# Nanobody variants against an Endozoicomonas high-potential iron-sulfur protein

The surface this nanobody covers is made of loops and short stretches of helix on a high-potential iron-sulfur protein from Endozoicomonas. Phenylalanine, leucine, methionine and alanine side chains lie there among polar neighbours. All structures here are computed, and each effect reflects how a structure prediction model rates the interface, with nothing measured.

Target sequence: MDRRKFMQLGMACSLIPLISLDSAAETAPTGEVEEDETQAKALNYVRKASDAKDNPKYKEGNTCNNCMFFEPTKNNGCTLFAGRRVEQGGWCAAWNPKPA

Starting nanobody: EVQLLESGGGEVQPGGSLRLSCAASGFTSPISVSSWYRQAPGKQREWVSIILPEDFIAYAESVKGRFTISRDNAKNTLYLQMSSLRAEDTAVYYCARITVESEGGYSYLETYWGQGTLVTVKP

The predicted pose of the binder on its target:
């Protein structure tokens, strides 16, 4: 099980039992990010980094594989997409280098 | 102990405004990413906005032009200014903060979630 885990501080003060918790916990880390999603468009995510060559923030060599938000040990998840899988050869405008 | 405390939620009329706050305390590692998510009843949690260290900011299309994310680094507080609110903005809003942690010479990311604050836009 992933870091997703709905580890909320017991804000389940609601009497609505599990619906919102179940859907939040169930789906987040397993889906693959598609380029046409709202968040992906907002971050200019592309599945192949070379498709971003005209983006002024893009620099050759920068991909999800060397991005600080990429978690290869967690099913190639990206924390900016709630742990959903991205292409390791992709890129987005939020790219930042891995810390040393 | 690490805590994220959201506040500022409440009931508002359509077209109204609210400002959400997320105060962070107890963090011993730097916060590198801050974001807002929301979850309406019966729907999946959805991303709303994000702010990164170089002040890179992005919004979901459904809120662009109406919501503004900002932060006060001196107070370690994240804000979401919401205006032109609509019924479909009714949701529990969550703040998420991501830190860079180190263990045994290895770096990794840790995500912390707040408890949520309810925003209700009444008809």
């Amino acid at each position: 099980m992933d870091r997703r885990k709905f580890m909320q501080l017991g804000m389940a003060c609601s009497l609505i039992p599990l619906i919102s918790l179940d859907s939040a916990a169930e789906t987040a880390p397993t889906g693959e990010v598609e380029e046409d999603e709202t968040q992906a468009k907002a971050l200019n995510y592309v599945r192949k980094a070379s498709d971003a060559k005209d983006n002024p923030k893009y620099k050759e060599g920068n991909t999800c594989n060397n991005c600080m938000f990429f978690e290869p040990t967690k099913n190639n998840g990206c924390t900016l997409f709630a742990g959903r899988r991205v292409e390791q050869g992709g890129w987005c405008a939020a790219w930042n280098p891995k810390p040393a | 102990e690490v805590q994220l405390l959201e506040s500022g939620g409440g009931e508002v009329q359509p077209g109204g405004s609210l400002r959400l706050s997320c105060a962070a305390s107890g963090f011993t590692s730097p916060i590198s990413v801050s974001s807002w998510y929301r979850q309406a009843p019966g729907k999946q949690r959805e991303w709303v906005s994000i702010i990164l260290p170089e002040d890179f900011i992005a919004y979901a299309e459904s809120v662009k032009g109406r919501f503004t994310i900002s932060r006060d680094n001196a107070k370690n507080t994240l804000y979401l200014q919401m205006s032109s609110l609509r019924a479909e903005d009714t949701a529990v809003y969550y703040c998420a903060r991501i830190t860079v942690e180190s263990e045994g010479g290895y770096s990794y990311l840790e995500t912390y979630w707040g408890q949520g604050t309810l925003v209700t836009v009444k008809p």

Residues are numbered sequentially along each chain, not by an antibody scheme. Each design is made from, and compared with, the reference: the best design so far, initially the starting nanobody.

## 1. P53->L

P53, in the binder's CDR2, has no consistent contact with the target. With leucine there, the design ranks about the same. L53 finds no steady partner either, which probably explains the tie, and the reference stays.

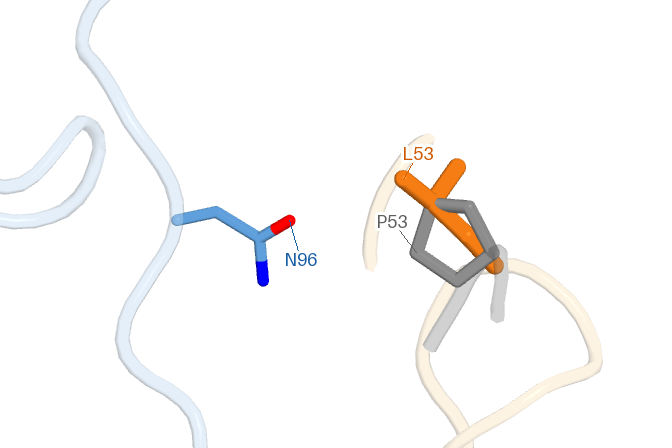
P53->L beside target N96, with the old side chain gray, the new one orange and target residues blue, as in all close-ups. These views use one predicted model apiece and draw its polar contacts as dashes; the text follows the consensus of the predictions, so the two can differ.

## 2. I98->V

I98 in CDR3 rests against target T79. The change leaves predicted affinity essentially unaltered and is not kept. The binder shifts, but V98 still meets T79, so the extra carbon of isoleucine seems dispensable.

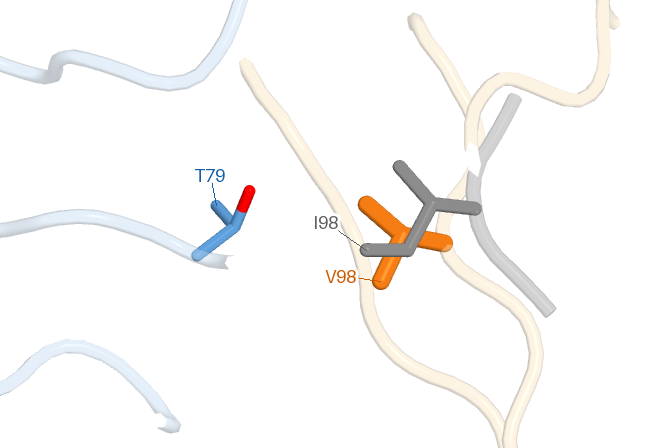
I98->V next to target T79.

## 3. F56->R/L109->I

F56 in CDR2 lies against target L43, K57, A93 and A94, while L109 in CDR3 covers target M68, F69 and T79. The pair is expected to reduce affinity. The model cannot place this binder reliably, so there are no new contacts to read. A positive charge may fit poorly among nonpolar residues and a lysine, but the two changes are not separated.

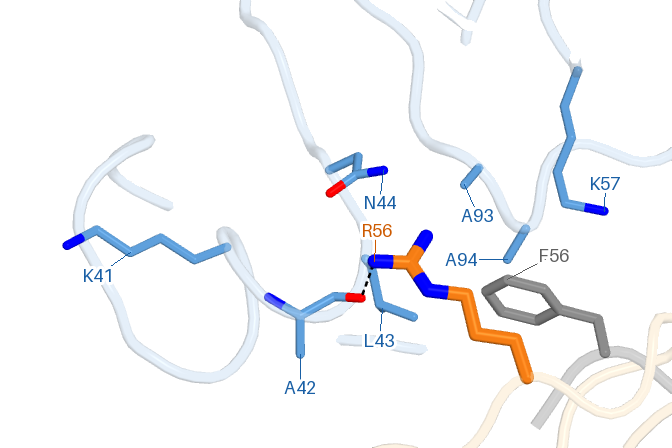
F56->R among target residues including L43, K57, A93 and A94.

## 4. V33->I/I50->S

V33 in CDR1 contacts target F69 and L80, and I50 in CDR2 also leans on L80. This design ranks lower. Its placement on the target is uncertain. Crowding at position 33 or loss of nonpolar surface at position 50 could each disturb the fit around L80.

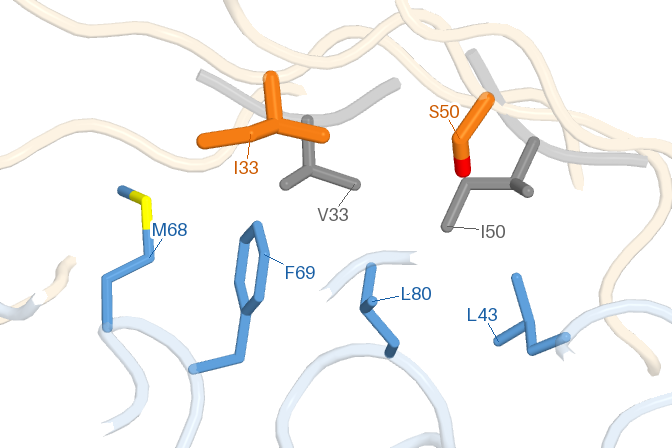
V33->I/I50->S with target L43, M68, F69 and L80.

## 5. S32->P/V100->R

S32 in CDR1 grazes target M68 and F69, and V100 in CDR3 sits against target P99. The design comes out ahead in the prediction and becomes the reference, carrying both changes forward.

P32 has no steady contact, and R100 only brushes M68 and P99. The binder moves, however, and its I31 now lies against M68. The benefit may be indirect, perhaps through loop shape, and cannot be assigned to either change.

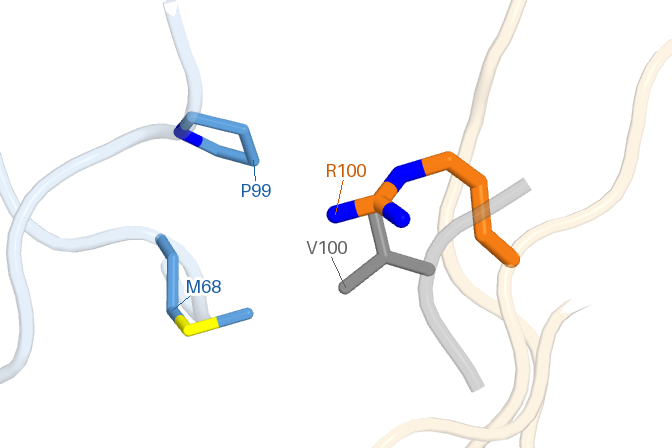
V100->R near target M68 and P99.

## 6. P32->L/P53->L

In the new reference, binder P32 lacks a steady partner and P53 just reaches target N96. Replacing both with leucine is predicted to boost binding, and this design takes over as the reference.

L53 presses against N96, and L32 skims target M68. As the binder resettles, its V33 gains contact with target L80 and its I31 leaves M68. P53->L alone is neutral in design 1, so either L32 contributes or L53 helps only in the setting that design 5 creates.

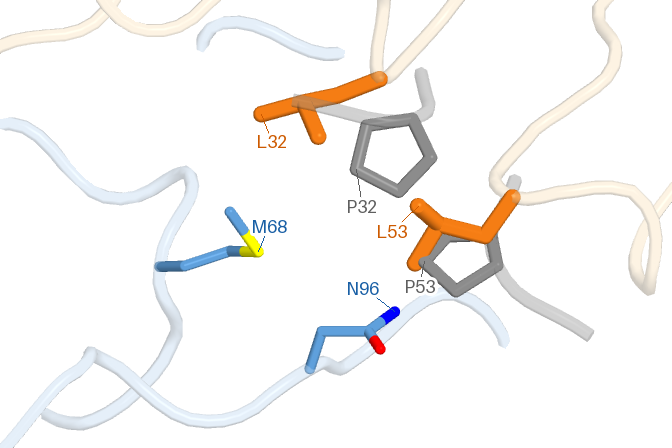
P32->L/P53->L with target M68 and N96.

## 7. L32->I

Binder L32 makes only glancing contact with target M68. The isoleucine variant ranks level with the reference and is not kept. I32 lightly touches target M68 and F69, and a shift brings binder R100 against target P99. Position 32 may be too peripheral for this difference in shape to matter.

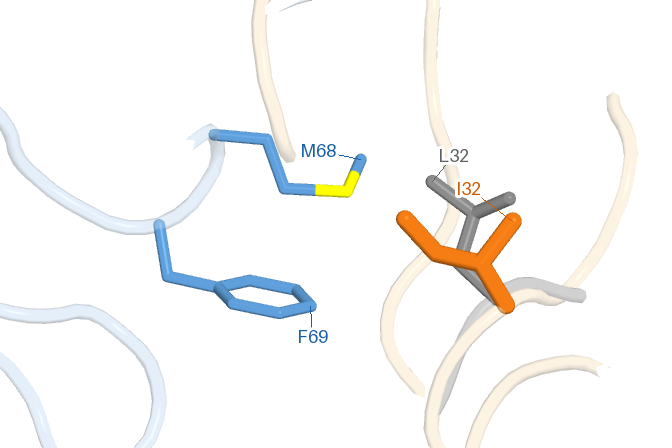
L32->I near target M68 and F69, with the old binder laid onto the new pose.

## 8. L52->I

L52 in CDR2 contacts target F69 and A94. This single change is expected to enhance affinity, and it is carried forward into the reference.

I52 keeps F69 and trades A94 for target L80. The binder repositions, so that its L53 also covers target M68 and F69, while its A58 eases off target A42. Leucine and isoleucine are equal in size, so branching closer to the backbone probably seats CDR2 better on this nonpolar patch.

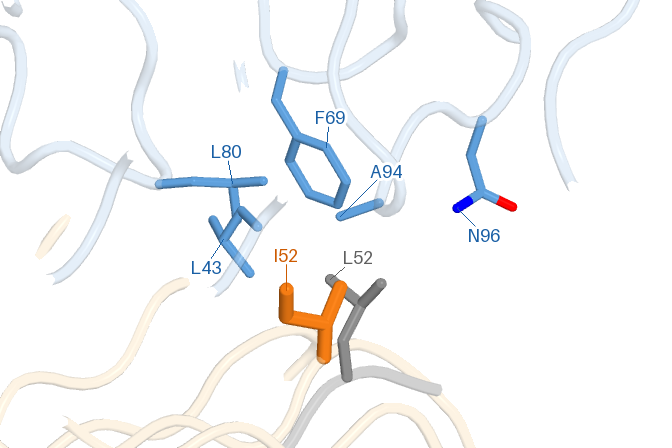
L52->I among target L43, F69, L80, A94 and N96.

## 9. I50->Y/I98->S

Binder I50 now only brushes target Q39 and L80, and I98 rests on target T79. By the model, this design is far less likely to bind. In a shifted pose, Y50 lies against target Q39 and L43, while S98 scarcely reaches T79. A new hydrogen bond from the backbone of binder L109 to target E71 does not compensate. The large ring may displace the binder, and serine gives up nonpolar contact.

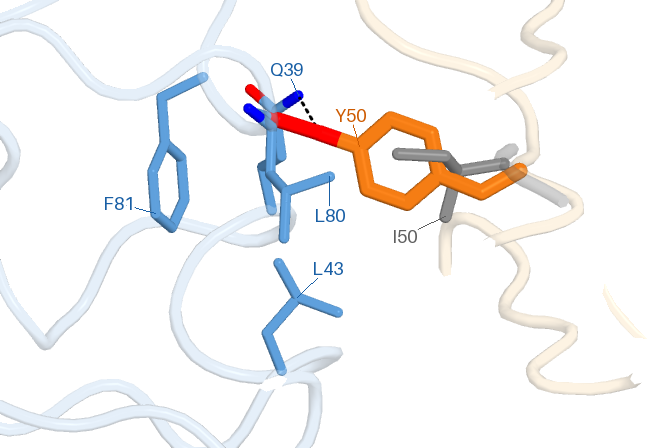
I50->Y with target Q39, L43, L80 and F81.

## 10. I52->V/A58->L

I52 sits on target F69 and L80, while A58, also in CDR2, grazes target A42 and L43. The pair comes out behind in the prediction. L58 contacts A42 and L43 more fully, but V52 exchanges L80 for target A94. The binder moves, bringing its framework Q39 and Q44 to target T27. Added bulk at position 58 could be levering CDR2 away from L80, though this design alone cannot show that.

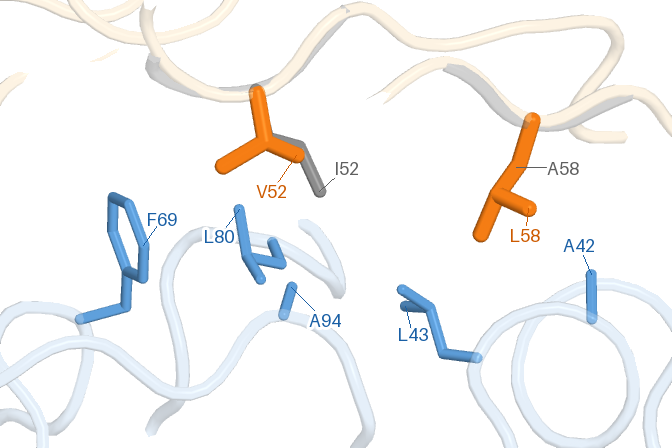
I52->V/A58->L with target A42, L43, F69, L80 and A94, the old binder laid onto the new pose.

## 11. I50->T/L53->V

Binder I50 lightly touches target Q39 and L80, and L53 spans target M68, F69 and N96. The design ranks far lower. The pose changes, T50 retains only a slight touch on Q39, and V53 has no steady contact. Valine is probably too short to replace leucine here, and a polar group at position 50 may add to the cost.

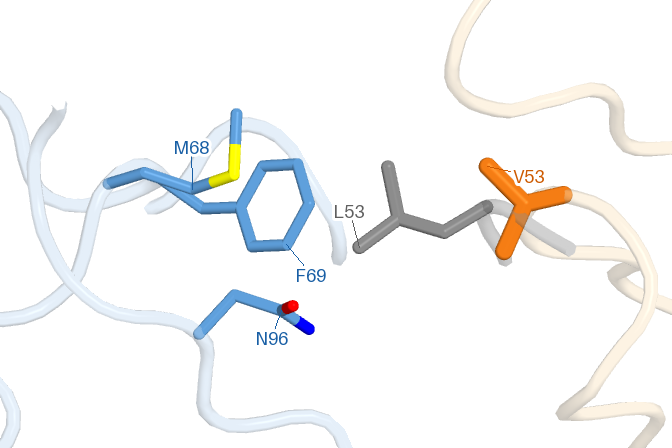
L53->V with target M68, F69 and N96.

## 12. L32->I/L109->N

Binder L32 skims target M68, and L109 lies on target F69 and T79. Predicted binding is about unchanged, so the reference stays. N109 loses F69 but remains against T79, hydrogen bonding to it and to the backbone of M68. Binder R100 also bonds to that backbone, while I32 stays peripheral. Polar contacts appear to make up for the lost nonpolar one.

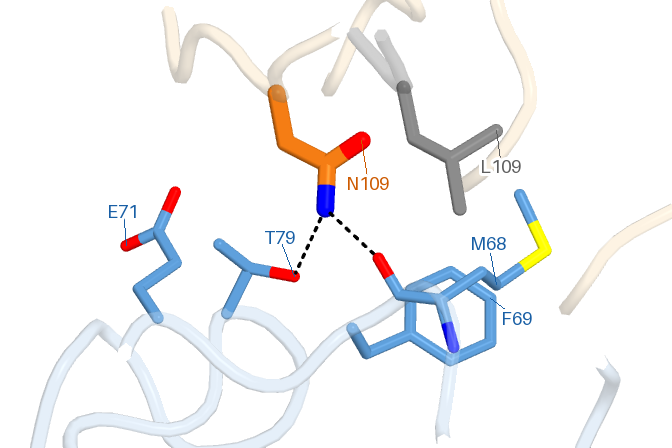
L109->N with target M68, F69, E71 and T79.

## 13. L53->Y/L109->N

Both binder leucines touch target F69, with L53 also on target M68 and N96, and L109 on target T79. Together the changes are predicted to diminish binding. N109 forms the same hydrogen bonds as before, and Y53 keeps M68 and N96 but misses F69. Since design 12 tolerates N109, the likelier cause is the tyrosine, or the withdrawal of both positions from F69 at once.

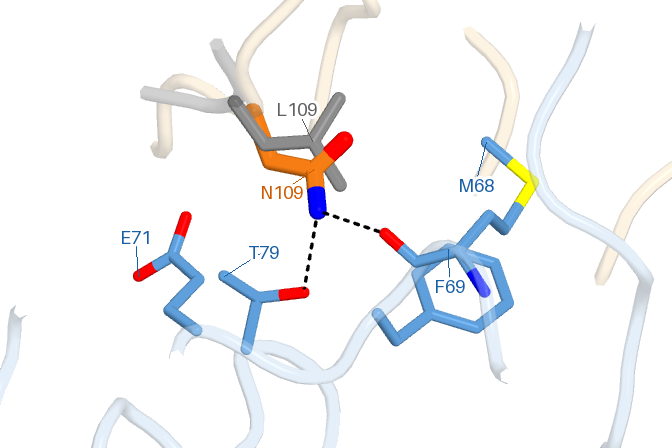
L109->N beside target M68, F69, E71 and T79.

## 14. I52->V

Binder I52, which contacts target F69 and L80, now changes alone. The result ties with the reference, which is retained. V52 holds both contacts and adds target A94 as the binder shifts. Valine branches near the backbone as isoleucine does, supporting the shape argument of design 8. The tie also points to A58->L, alone or in combination, as the liability in design 10.

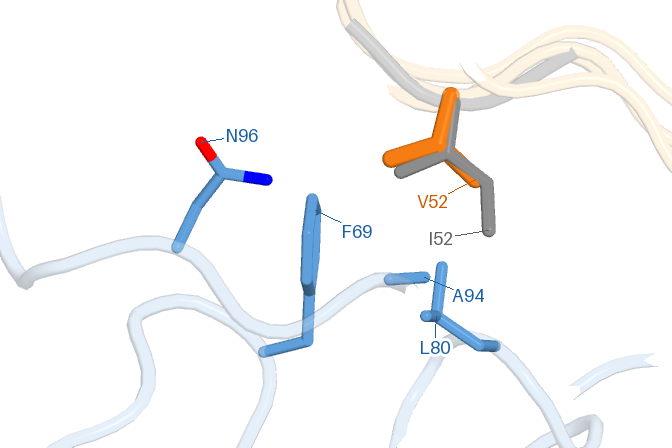
I52->V with target F69, L80, A94 and N96, the old binder laid onto the new pose.

## 15. L32->F/I50->T

Both binder residues make light contacts, L32 with target M68 and I50 with target Q39 and L80. The pair is expected to reduce affinity sharply. F32 settles against M68, but T50 no longer reaches L80, and binder L53 loses target F69. T50 also features in the large drop of design 11, which casts suspicion on it without isolating it.

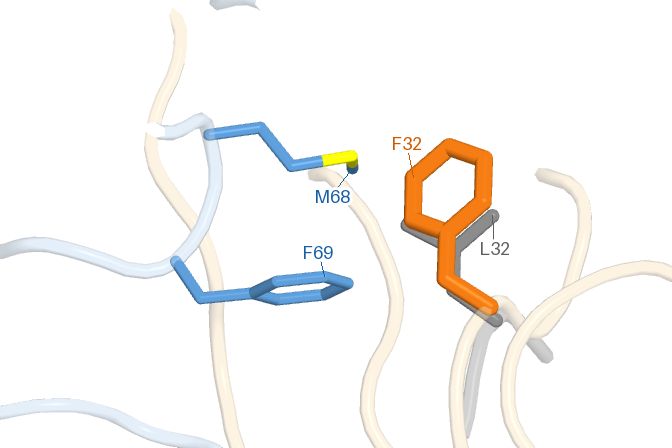
L32->F near target M68 and F69.

## 16. I50->F

The only change is at binder I50, at the edge of contact with target Q39 and L80. The design falls far behind in the prediction. Like tyrosine, F50 lies against target Q39 and L43 in a shifted pose. An aromatic ring is thus enough to do harm without a hydroxyl, probably because the space suits only a compact side chain.

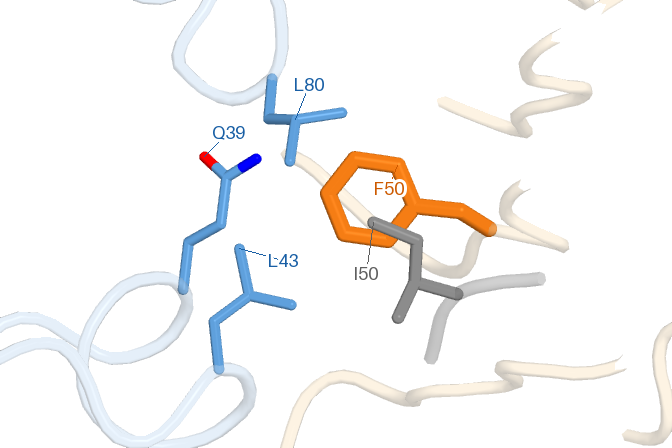
I50->F with target Q39, L43 and L80.

## 17. S102->R

S102 in CDR3 has no steady partner on the target. By the model, the variant is about as likely to bind as the reference, and it is not kept. R102 also makes no consistent contact, suggesting that the position lies outside the interface.

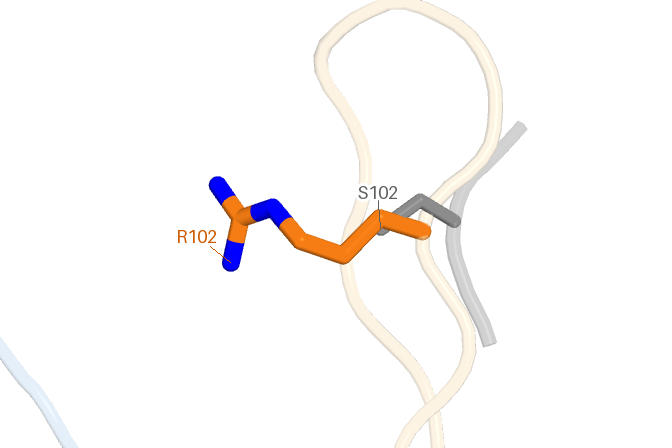
S102->R, with no target residue close enough to be drawn.

## 18. F56->T/Y59->Q

In CDR2, F56 covers target L43, A93 and A94, and Y59 grazes target A42. This design ranks lower. Q59 keeps the light touch on A42, whereas T56 has no steady contact. Loss of the ring's nonpolar coverage is the likeliest reason, although the changes are not tested separately.

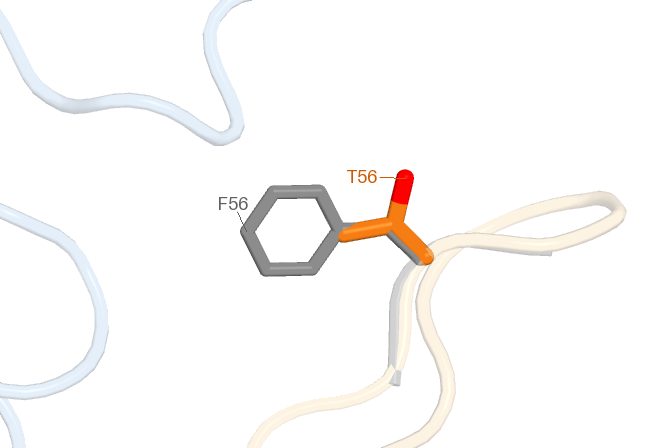
F56->T, with the old binder laid onto the new pose and no target residue close enough to be drawn.

## The best design and what the target wants

Design 8 is the best overall and ranks far higher than the start. It carries S32->L/L52->I/P53->L/V100->R, and its interface is predicted with confidence.

Final sequence: EVQLLESGGGEVQPGGSLRLSCAASGFTSPILVSSWYRQAPGKQREWVSIIILEDFIAYAESVKGRFTISRDNAKNTLYLQMSSLRAEDTAVYYCARITRESEGGYSYLETYWGQGTLVTVKP

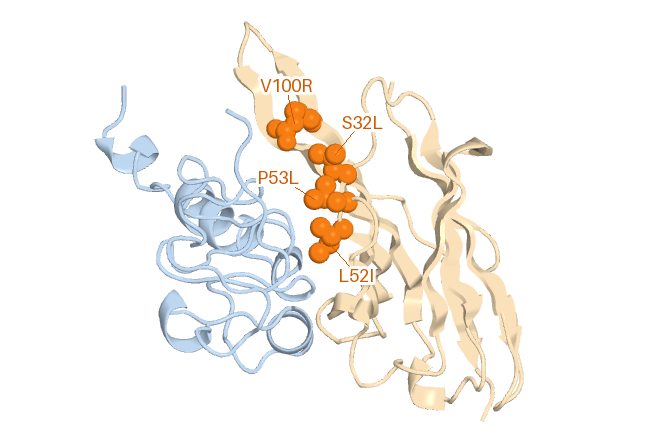
The final complex, with the target pale blue, the binder pale orange and the side chains that differ from the start as orange spheres.

The predictions favor close nonpolar coverage of target F69 and L80. Binder V33 and I52 contact both, while L53 links F69 to target M68 and N96. Around this centre, binder F56 covers target L43, A93 and A94, and binder I98 and L109 meet target T79. The framework contributes W47 against target T38, Q39 and A42, and W113 against target A82.

In the binder, the favored side chains are isoleucine at 50, isoleucine or valine at 52, leucine at 53, phenylalanine at 56 and a small residue at 58. There is room for isoleucine at 32, valine at 98, arginine at 102 and a hydrogen-bonding asparagine at 109.

The predictions weigh most heavily against replacing I50: every design with an aromatic or polar residue there ranks lower, although the isoleucine makes only light contact in the final complex. Designs that replace F56 or take position 53 off target F69 also fall behind, though always with a second change present. On this surface, the model appears to reward a side chain's fit more than its added bulk.